# Minibinder changes against a Helicobacter thioesterase domain-containing protein

The target is a thioesterase domain-containing protein from Helicobacter.

Target sequence: MAHITKKYDFIAEFFDIDSMGVMWHGNYVRYMEAARCRFLDEVGFSYLKMKEAGFALPVVKLDCKYIAPIEFNKRFCIEVELLEFECFFRLGYRFVDISGARLCQAHTSQVAILLESKETCLYLPSEFRESLSAFINHAK

Starting binder sequence: SKELLDEFERVWRKAKSLFEFAQERRELLGPTPEREAKFEALKAIFSEIEGTERQTRAALKAGNDNTARELLERLKELTDEFERVYR

This is the structural model for those sequences.
Amino acid sequence: MAHITKKYDFIAEFFDIDSMGVMWHGNYVRYMEAARCRFLDEVGFSYLKMKEAGFALPVVKLDCKYIAPIEFNKRFCIEVELLEFECFFRLGYRFVDISGARLCQAHTSQVAILLESKETCLYLPSEFRESLSAFINHAK
Amino acid sequence: SKELLDEFERVWRKAKSLFEFAQERRELLGPTPEREAKFEALKAIFSEIEGTERQTRAALKAGNDNTARELLERLKELTDEFERVYR
Repeated sequence: MAHITKKYDFIAEFFDIDSMGVMWHGNYVRYMEAARCRFLDEVGFSYLKMKEAGFALPVVKLDCKYIAPIEFNKRFCIEVELLEFECFFRLGYRFVDISGARLCQAHTSQVAILLESKETCLYLPSEFRESLSAFINHAK
Repeated sequence: SKELLDEFERVWRKAKSLFEFAQERRELLGPTPEREAKFEALKAIFSEIEGTERQTRAALKAGNDNTARELLERLKELTDEFERVYR
């Protein structure tokens, strides 16, 4: 069950489309990252702030289930679901069209690595976890 | 109570996350006798966590808040033990 879900609107761009007239499967990942960045901006804890705080948040696992194709100029929404933020930063991504029909379901898992020592953190840095908690509580 | 249920869910999520993290790190780093022995200890602790979780959930569902609080404290203790052994 998601702690919070946020919706972000997109339009498939010409360069996203493969020779078969549909979004190339790799571009879904680029859209996931775009949606995640918007989510983190709303939280107030961007990747730039992570760098300033001394850590990186690399993606260590990604999965996609491609349900229906996305054609050029198609409007779609990505619903970003915050699933976990203890040891992993885990997000769900629901790609839906304007009618709510399912296009793709995906997930990413990220871990924190301290920039100086290169050590993997057991827990996400406390400032990040606190920002996420505050964001969830404010939205209620 | 809703407050007790919320706290239980937070503690359980933390415990699950710790175990999943330990599993993924073990898979990534590969086996050594020391890492395998540690992981066996962690599995044993998590088995107790799972049992305690089921009991806590049952107590909450039954409205037995005093029992649920005692079990929740045990769950926190087991989770702390897991972390100590992991580190």

All structures and outcomes below are computed predictions that have not been checked by experiment.

## 1. L18R

L18R is predicted to reduce affinity sharply relative to the parent (the best design so far, here the starting sequence). Binder Leu18, on helix 1, rests against the target's loop residues Cys87, Leu122 and Tyr123. The mutant cannot be placed reliably on the target, probably because this largely nonpolar patch offers nothing to offset a buried arginine charge. The change is dropped.

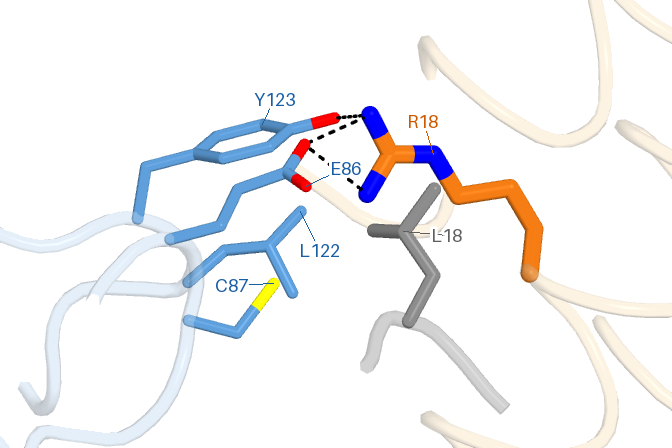
L18R near target Glu86, Cys87, Leu122 and Tyr123, with the old side chain gray, the new one orange and target residues blue. These views use one predicted model apiece and draw its polar contacts as dashes; only those that persist from model to model count as bonds in the text.

## 2. R13Q, K14R, F21L, E24K

Grafting R13Q, K14R, F21L and E24K onto the parent greatly loosens its predicted grip. On the parent's helix 1, Arg13 touches target His3, Lys14 lies against target Tyr123, and Phe21 meets target Cys87, Phe88, Thr120 and Leu122. Binder Glu24 contacts target Phe88 and forms a salt bridge with target Arg90.

No dependable binding mode emerges. Losing the ring or putting lysine near the target's arginine could hurt, but this mutant cannot separate the causes. The parent stays.

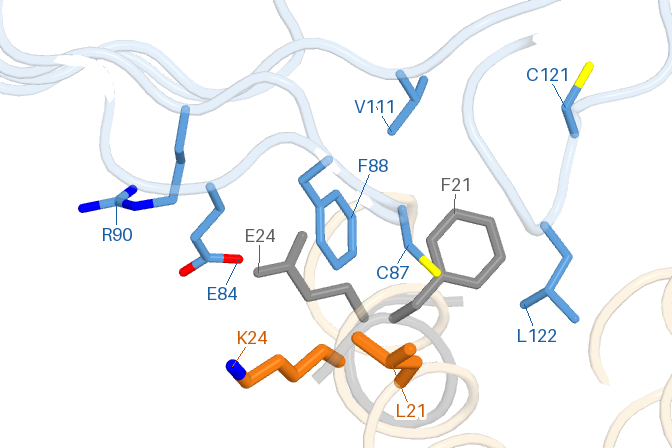
F21L and E24K with target Glu84, Cys87, Phe88, Arg90, Val111, Cys121 and Leu122.

## 3. E20A

Once E20A is made, the binder is expected to hold the target far more loosely than the parent does. Binder Glu20, on helix 1, pairs with target Arg90 while sitting close to the like-charged target Glu84. Alanine can neither repel the one nor attract the other, and the mutant's placement becomes uncertain. The salt bridge seems to be worth more than the repulsion costs, and Glu20 stays.

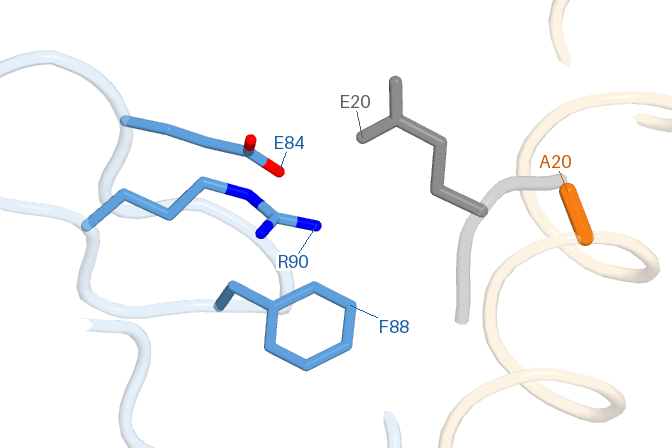
E20A with target Glu84, Phe88 and Arg90.

## 4. R13M, E20Q, R25Y, E83Y

After R13M, E20Q, R25Y and E83Y, the binder shows a predicted loss in affinity against the parent. The changes neutralize binder Arg13, beside target His3, and binder Glu20, the partner of target Arg90. They also put bulky rings in place of binder Arg25, which touches target Thr120, and binder Glu83, which reaches from helix 3 to target Leu122 and hydrogen bonds to target Tyr123.

The modelled complex is too uncertain to show new contacts. Losing the charge at binder position 20 may contribute, as E20A suggests. None of the changes is kept.

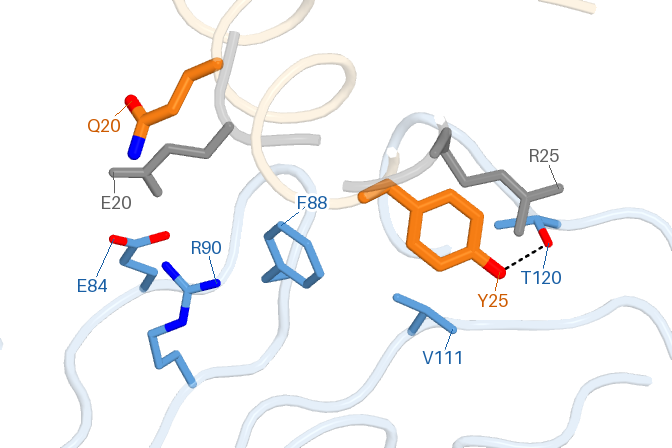
R25Y and E20Q with target Glu84, Phe88, Arg90, Val111 and Thr120.

## 5. R13H, L18F, E83P, R87Q

The combination of R13H, L18F, E83P and R87Q is predicted to be strongly affinity-reducing. In the parent, binder Arg13 meets target His3, and binder Leu18 and Glu83 both contact target Leu122 and Tyr123. Binder Arg87, at the chain's end, only grazes that pair.

The mutant finds no convincing position on the target. Phenylalanine may crowd the leucine's site, while proline gives up the hydrogen bond to target Tyr123 and may distort helix 3. Neither effect is isolated, and the set is discarded.

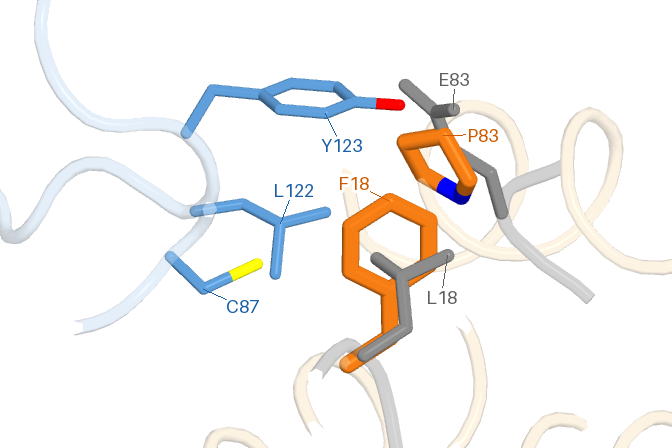
L18F and E83P with target Cys87, Leu122 and Tyr123.

## 6. F21K, R25Y, E83D, R87K

Adding F21K, R25Y, E83D and R87K to the parent weakens its modelled grip severely. A charged lysine replaces the binder ring that lay against target Cys87, Phe88, Thr120 and Leu122. The binder also loses the arginine beside target Thr120, shortens the acid that bonds to target Tyr123, and swaps its marginal Arg87 for another base.

How the mutant would bind is unresolved. Charge in the ring's nonpolar site is a plausible cause, though the other changes may share the blame. The parent is retained.

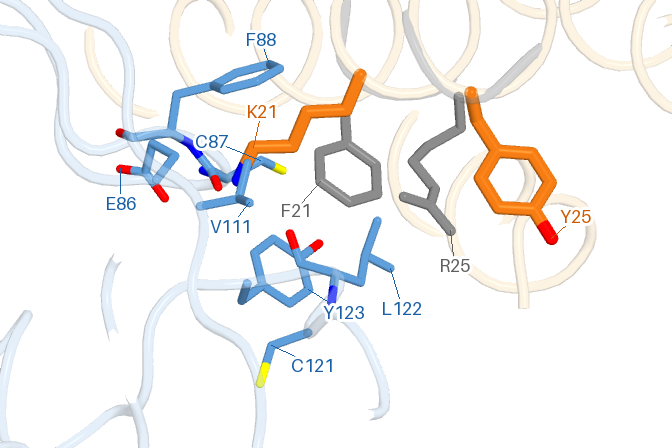
F21K and R25Y, with the mutant laid onto the parent's pose, beside target Glu86, Cys87, Phe88, Val111, Cys121, Leu122 and Tyr123.

## 7. F21L

With F21L alone, the binder is expected to grip much more loosely than the parent. Binder Phe21 spans two target loops, with Cys87 and Phe88 on one and Thr120 and Leu122 on the other. Leucine is also hydrophobic, yet it yields no trustworthy complex, which suggests that the site needs a ring's size and flat face. This change could by itself account for the second mutant's result, and it is dropped.

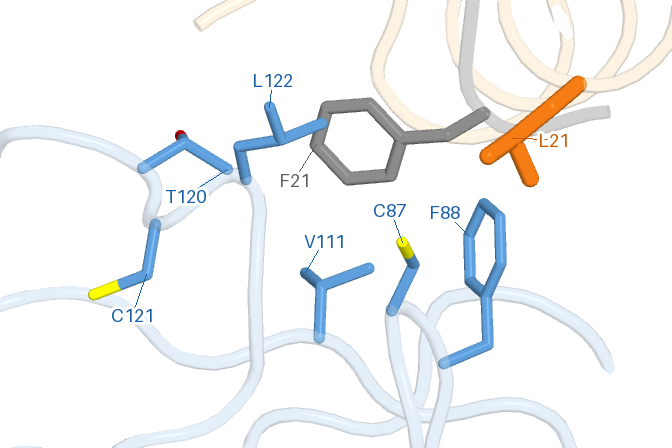
F21L with target Cys87, Phe88, Val111, Thr120, Cys121 and Leu122.

## 8. E24Q

After E24Q, predicted affinity is about level with the parent's. Binder Gln24 still leans on target Phe88 but loses glutamate's salt bridge with target Arg90, and binder Phe21 gains a contact with target Cys121. This bridge appears dispensable, perhaps because binder Glu20 can still pair with the same arginine. With no clear gain, the parent stays.

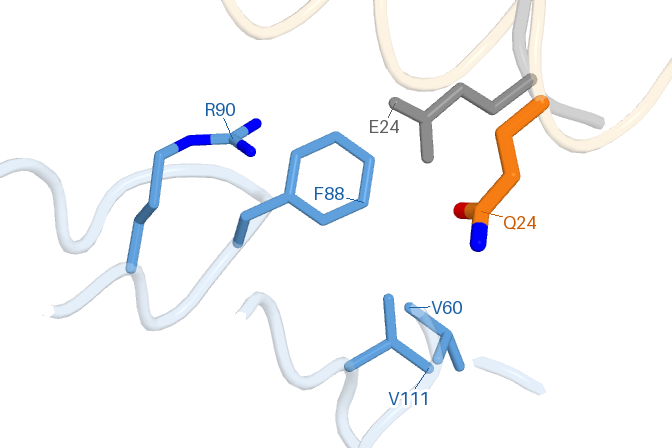
E24Q with target Val60, Phe88, Arg90 and Val111.

## 9. R25K

R25K is computed to be affinity-reducing. Binder Arg25, on helix 1, lies against target Thr120, whereas the lysine mutant has no well-defined docked position. Positive charge alone is apparently not enough, and arginine's reach or its flat guanidinium group may matter. Arg25 is kept.

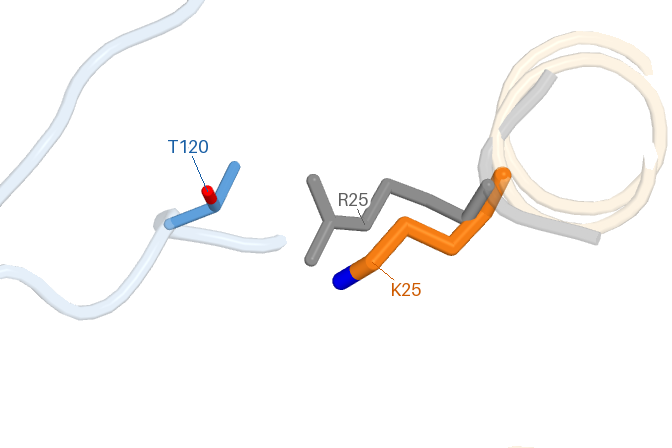
R25K beside target Thr120.

## 10. F21T, E83D, Y86D, R87M

Grafting F21T, E83D, Y86D and R87M onto the parent is predicted to loosen its grip greatly. Small, polar threonine replaces the binder ring between the target loops. On helix 3, short aspartates replace binder Glu83, which bonds to target Tyr123, and binder Tyr86, which rests on target Leu122. Methionine replaces the lightly engaged binder Arg87.

No reliable complex is predicted. Losing both rings probably strips away much of the nonpolar contact, though the individual costs are unknown. Nothing is carried forward.

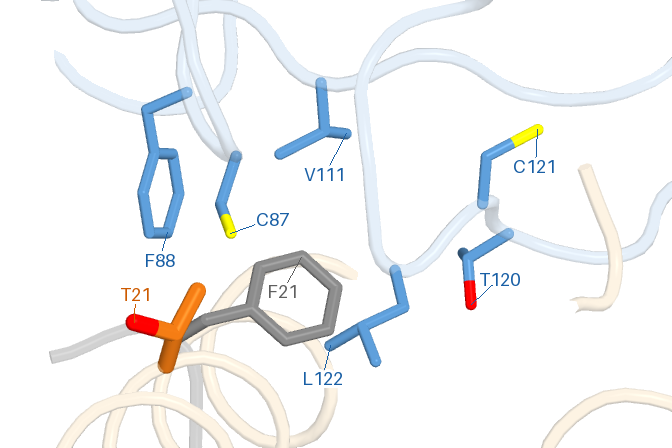
F21T with target Cys87, Phe88, Val111, Thr120, Cys121 and Leu122.

## 11. R25Q

Once R25Q is made, the binder is predicted to hold on more loosely than the parent. Glutamine is shorter than arginine and neutral, and the mutant's placement is too doubtful to tell whether it reaches target Thr120. Together with R25K, this points to a preference for arginine itself, which the parent's modest contact does not fully explain. The change is dropped.

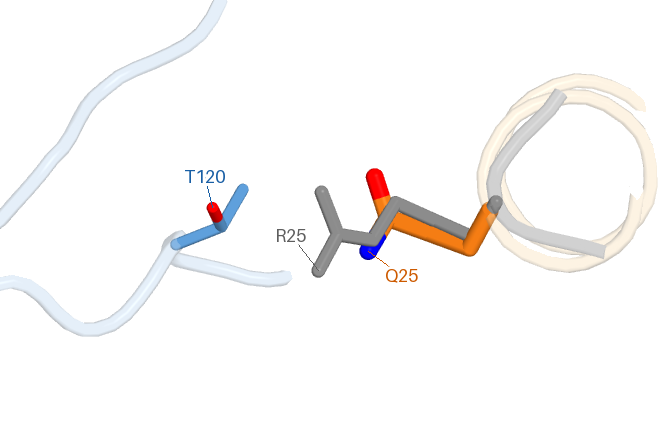
R25Q beside target Thr120.

## 12. E24W

After E24W, the binder shows a large predicted gain in affinity over the parent. Binder Trp24 gives up the salt bridge with target Arg90, keeps the contact with target Phe88, and extends to target Val60, Val111 and Thr120. Elsewhere, binder Glu20 now touches target Phe88, and binder Phe21 touches target Cys121.

E24Q also lost the bridge and added the Cys121 contact without a clear gain. The benefit therefore probably comes from the indole covering a hydrophobic patch that the smaller polar side chains leave mostly open. This mutant becomes the parent.

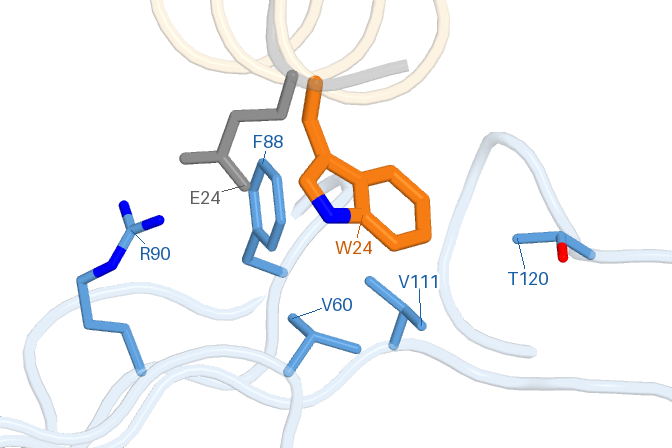
E24W with target Val60, Phe88, Arg90, Val111 and Thr120.

## 13. R13E, E20D, F39M, A44G

Together, R13E, E20D, F39M and A44G are predicted to be affinity-enhancing. Binder Glu13 hydrogen bonds to target His3, which arginine only touched, although it sits near the like-charged target Glu86. Binder Asp20 loses the contact with target Phe88 but keeps the salt bridge with target Arg90, still close to target Glu84. Binder positions 39 and 44, on helix 2, make no lasting target contact before or after.

The new hydrogen bond may help, but no single change can be credited. All four pass into the new parent.

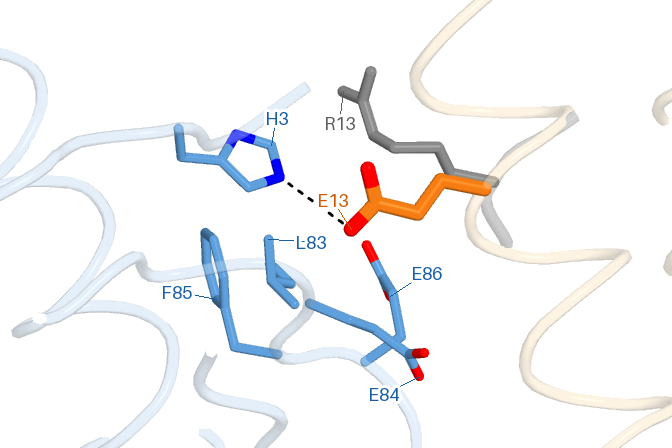
R13E with target His3, Leu83, Glu84, Phe85 and Glu86.

## 14. W24Y

Introducing W24Y leaves the parent's predicted grip essentially unchanged. Binder Tyr24 covers target Val60, Phe88 and Val111 as tryptophan does, but no longer reaches target Thr120. Aromatic cover of the hydrophobic residues thus seems to matter more than the threonine contact. Trp24 stays.

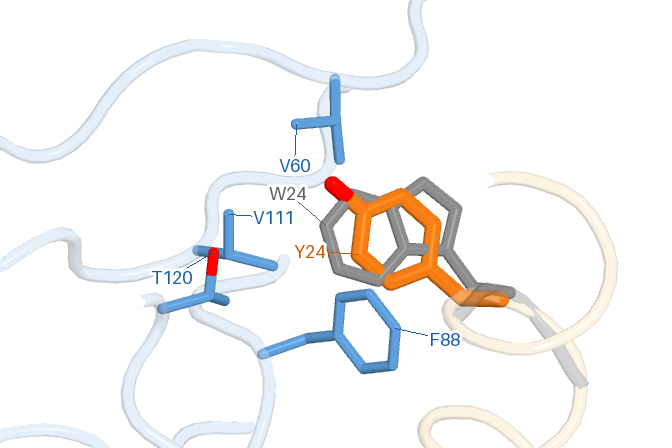
W24Y with target Val60, Phe88, Val111 and Thr120.

## 15. D20Y

With D20Y, the binder is expected to grip more loosely than the parent. Binder Tyr20 loses the salt bridge with target Arg90 and only brushes target Phe88. As with E20A, relief from the repulsion by target Glu84 apparently does not repay the lost charge pair. Asp20 is retained.

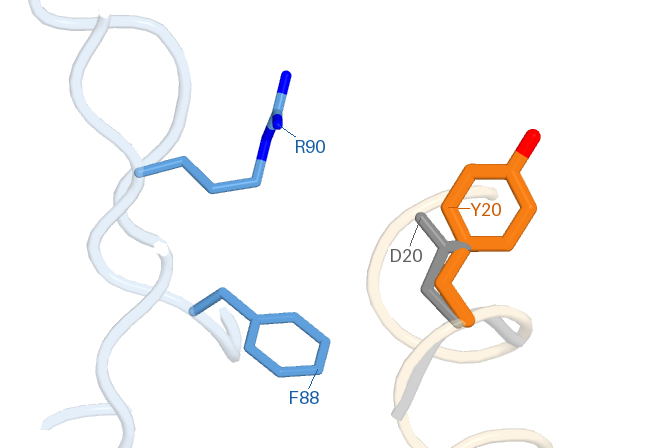
D20Y with target Phe88 and Arg90.

## 16. L18V

After L18V, computed affinity falls below the parent's. Binder Val18 still meets target Cys87 and Tyr123 but falls short of target Leu122, which also loses its contact with binder Glu83. The shorter side chain probably leaves a gap, and valine's branching suits a helix less well. Leu18 stays.

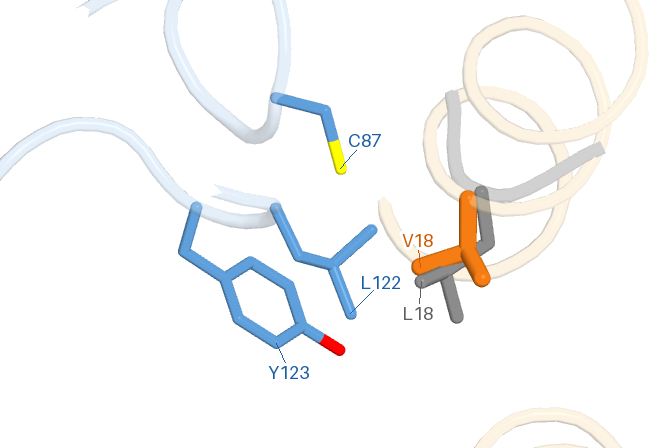
L18V with target Cys87, Leu122 and Tyr123.

## 17. F21Y

F21Y is predicted to be roughly affinity-neutral. Binder Tyr21 keeps the ring's contacts with target Cys87, Phe88, Cys121 and Leu122. It now hydrogen bonds to target Thr120, which phenylalanine simply touched, and to the backbone of target Cys121. These bonds may only repay the cost of taking the hydroxyl out of water. Phe21 is kept.

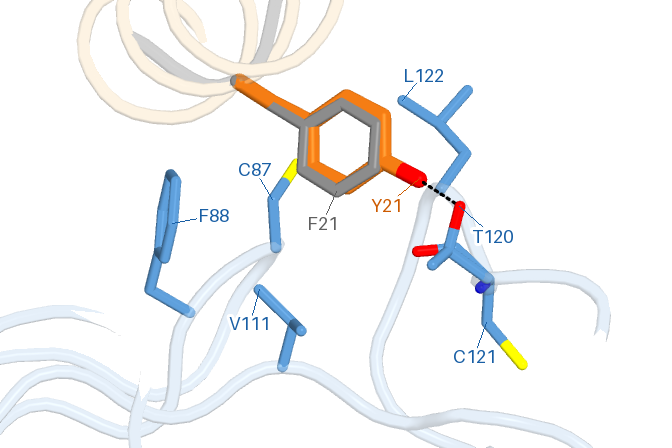
F21Y with target Cys87, Phe88, Val111, Thr120, Cys121 and Leu122.

## Final design

The best design is mutant 13, which carries R13E, E20D, E24W, F39M and A44G. It is predicted to bind far better than the starting design, and its interface is modelled with confidence.

Final binder sequence: SKELLDEFERVWEKAKSLFDFAQWRRELLGPTPEREAKMEALKGIFSEIEGTERQTRAALKAGNDNTARELLERLKELTDEFERVYR

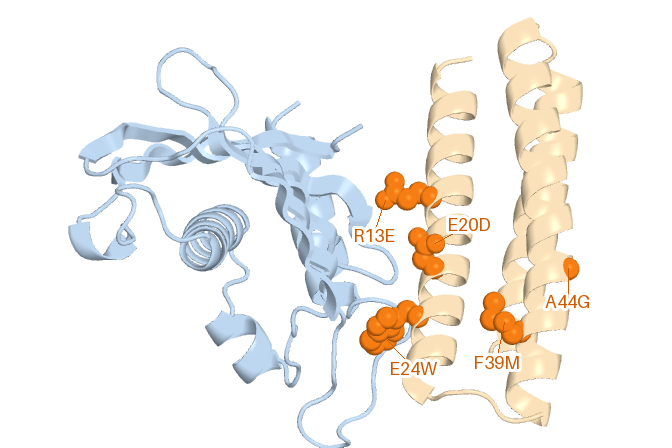
The whole final complex, with the target pale blue, the binder pale orange and side chains that differ from the start as orange spheres.

## What the predictions favor

The predictions favor a hydrophobic face on binder helix 1. Leucine at position 18 fills the site at target Cys87, Leu122 and Tyr123. Phenylalanine or tyrosine at 21 spans the target loops around Phe88 and Leu122. Tryptophan or tyrosine at 24 covers target Val60, Phe88 and Val111, and the tryptophan gives the clearest single gain.

Alongside this face, they favor an acid at binder position 20 for target Arg90, and arginine at 25, which hydrogen bonds to target Thr120 in the final model. Binder Glu13 bonds to target His3, but its support comes only from a combined mutant.

Other binder contacts persist without having been tested singly. Ser17 hydrogen bonds to target Glu84 and the backbone of target Cys87, Lys14 and Glu83 engage target Tyr123, and Glu83 and Tyr86 rest against target Leu122.

On the binder, the predictions argue against charge or a shorter side chain at 18, a non-aromatic residue at 21, loss of the acid at 20, and lysine or glutamine at 25.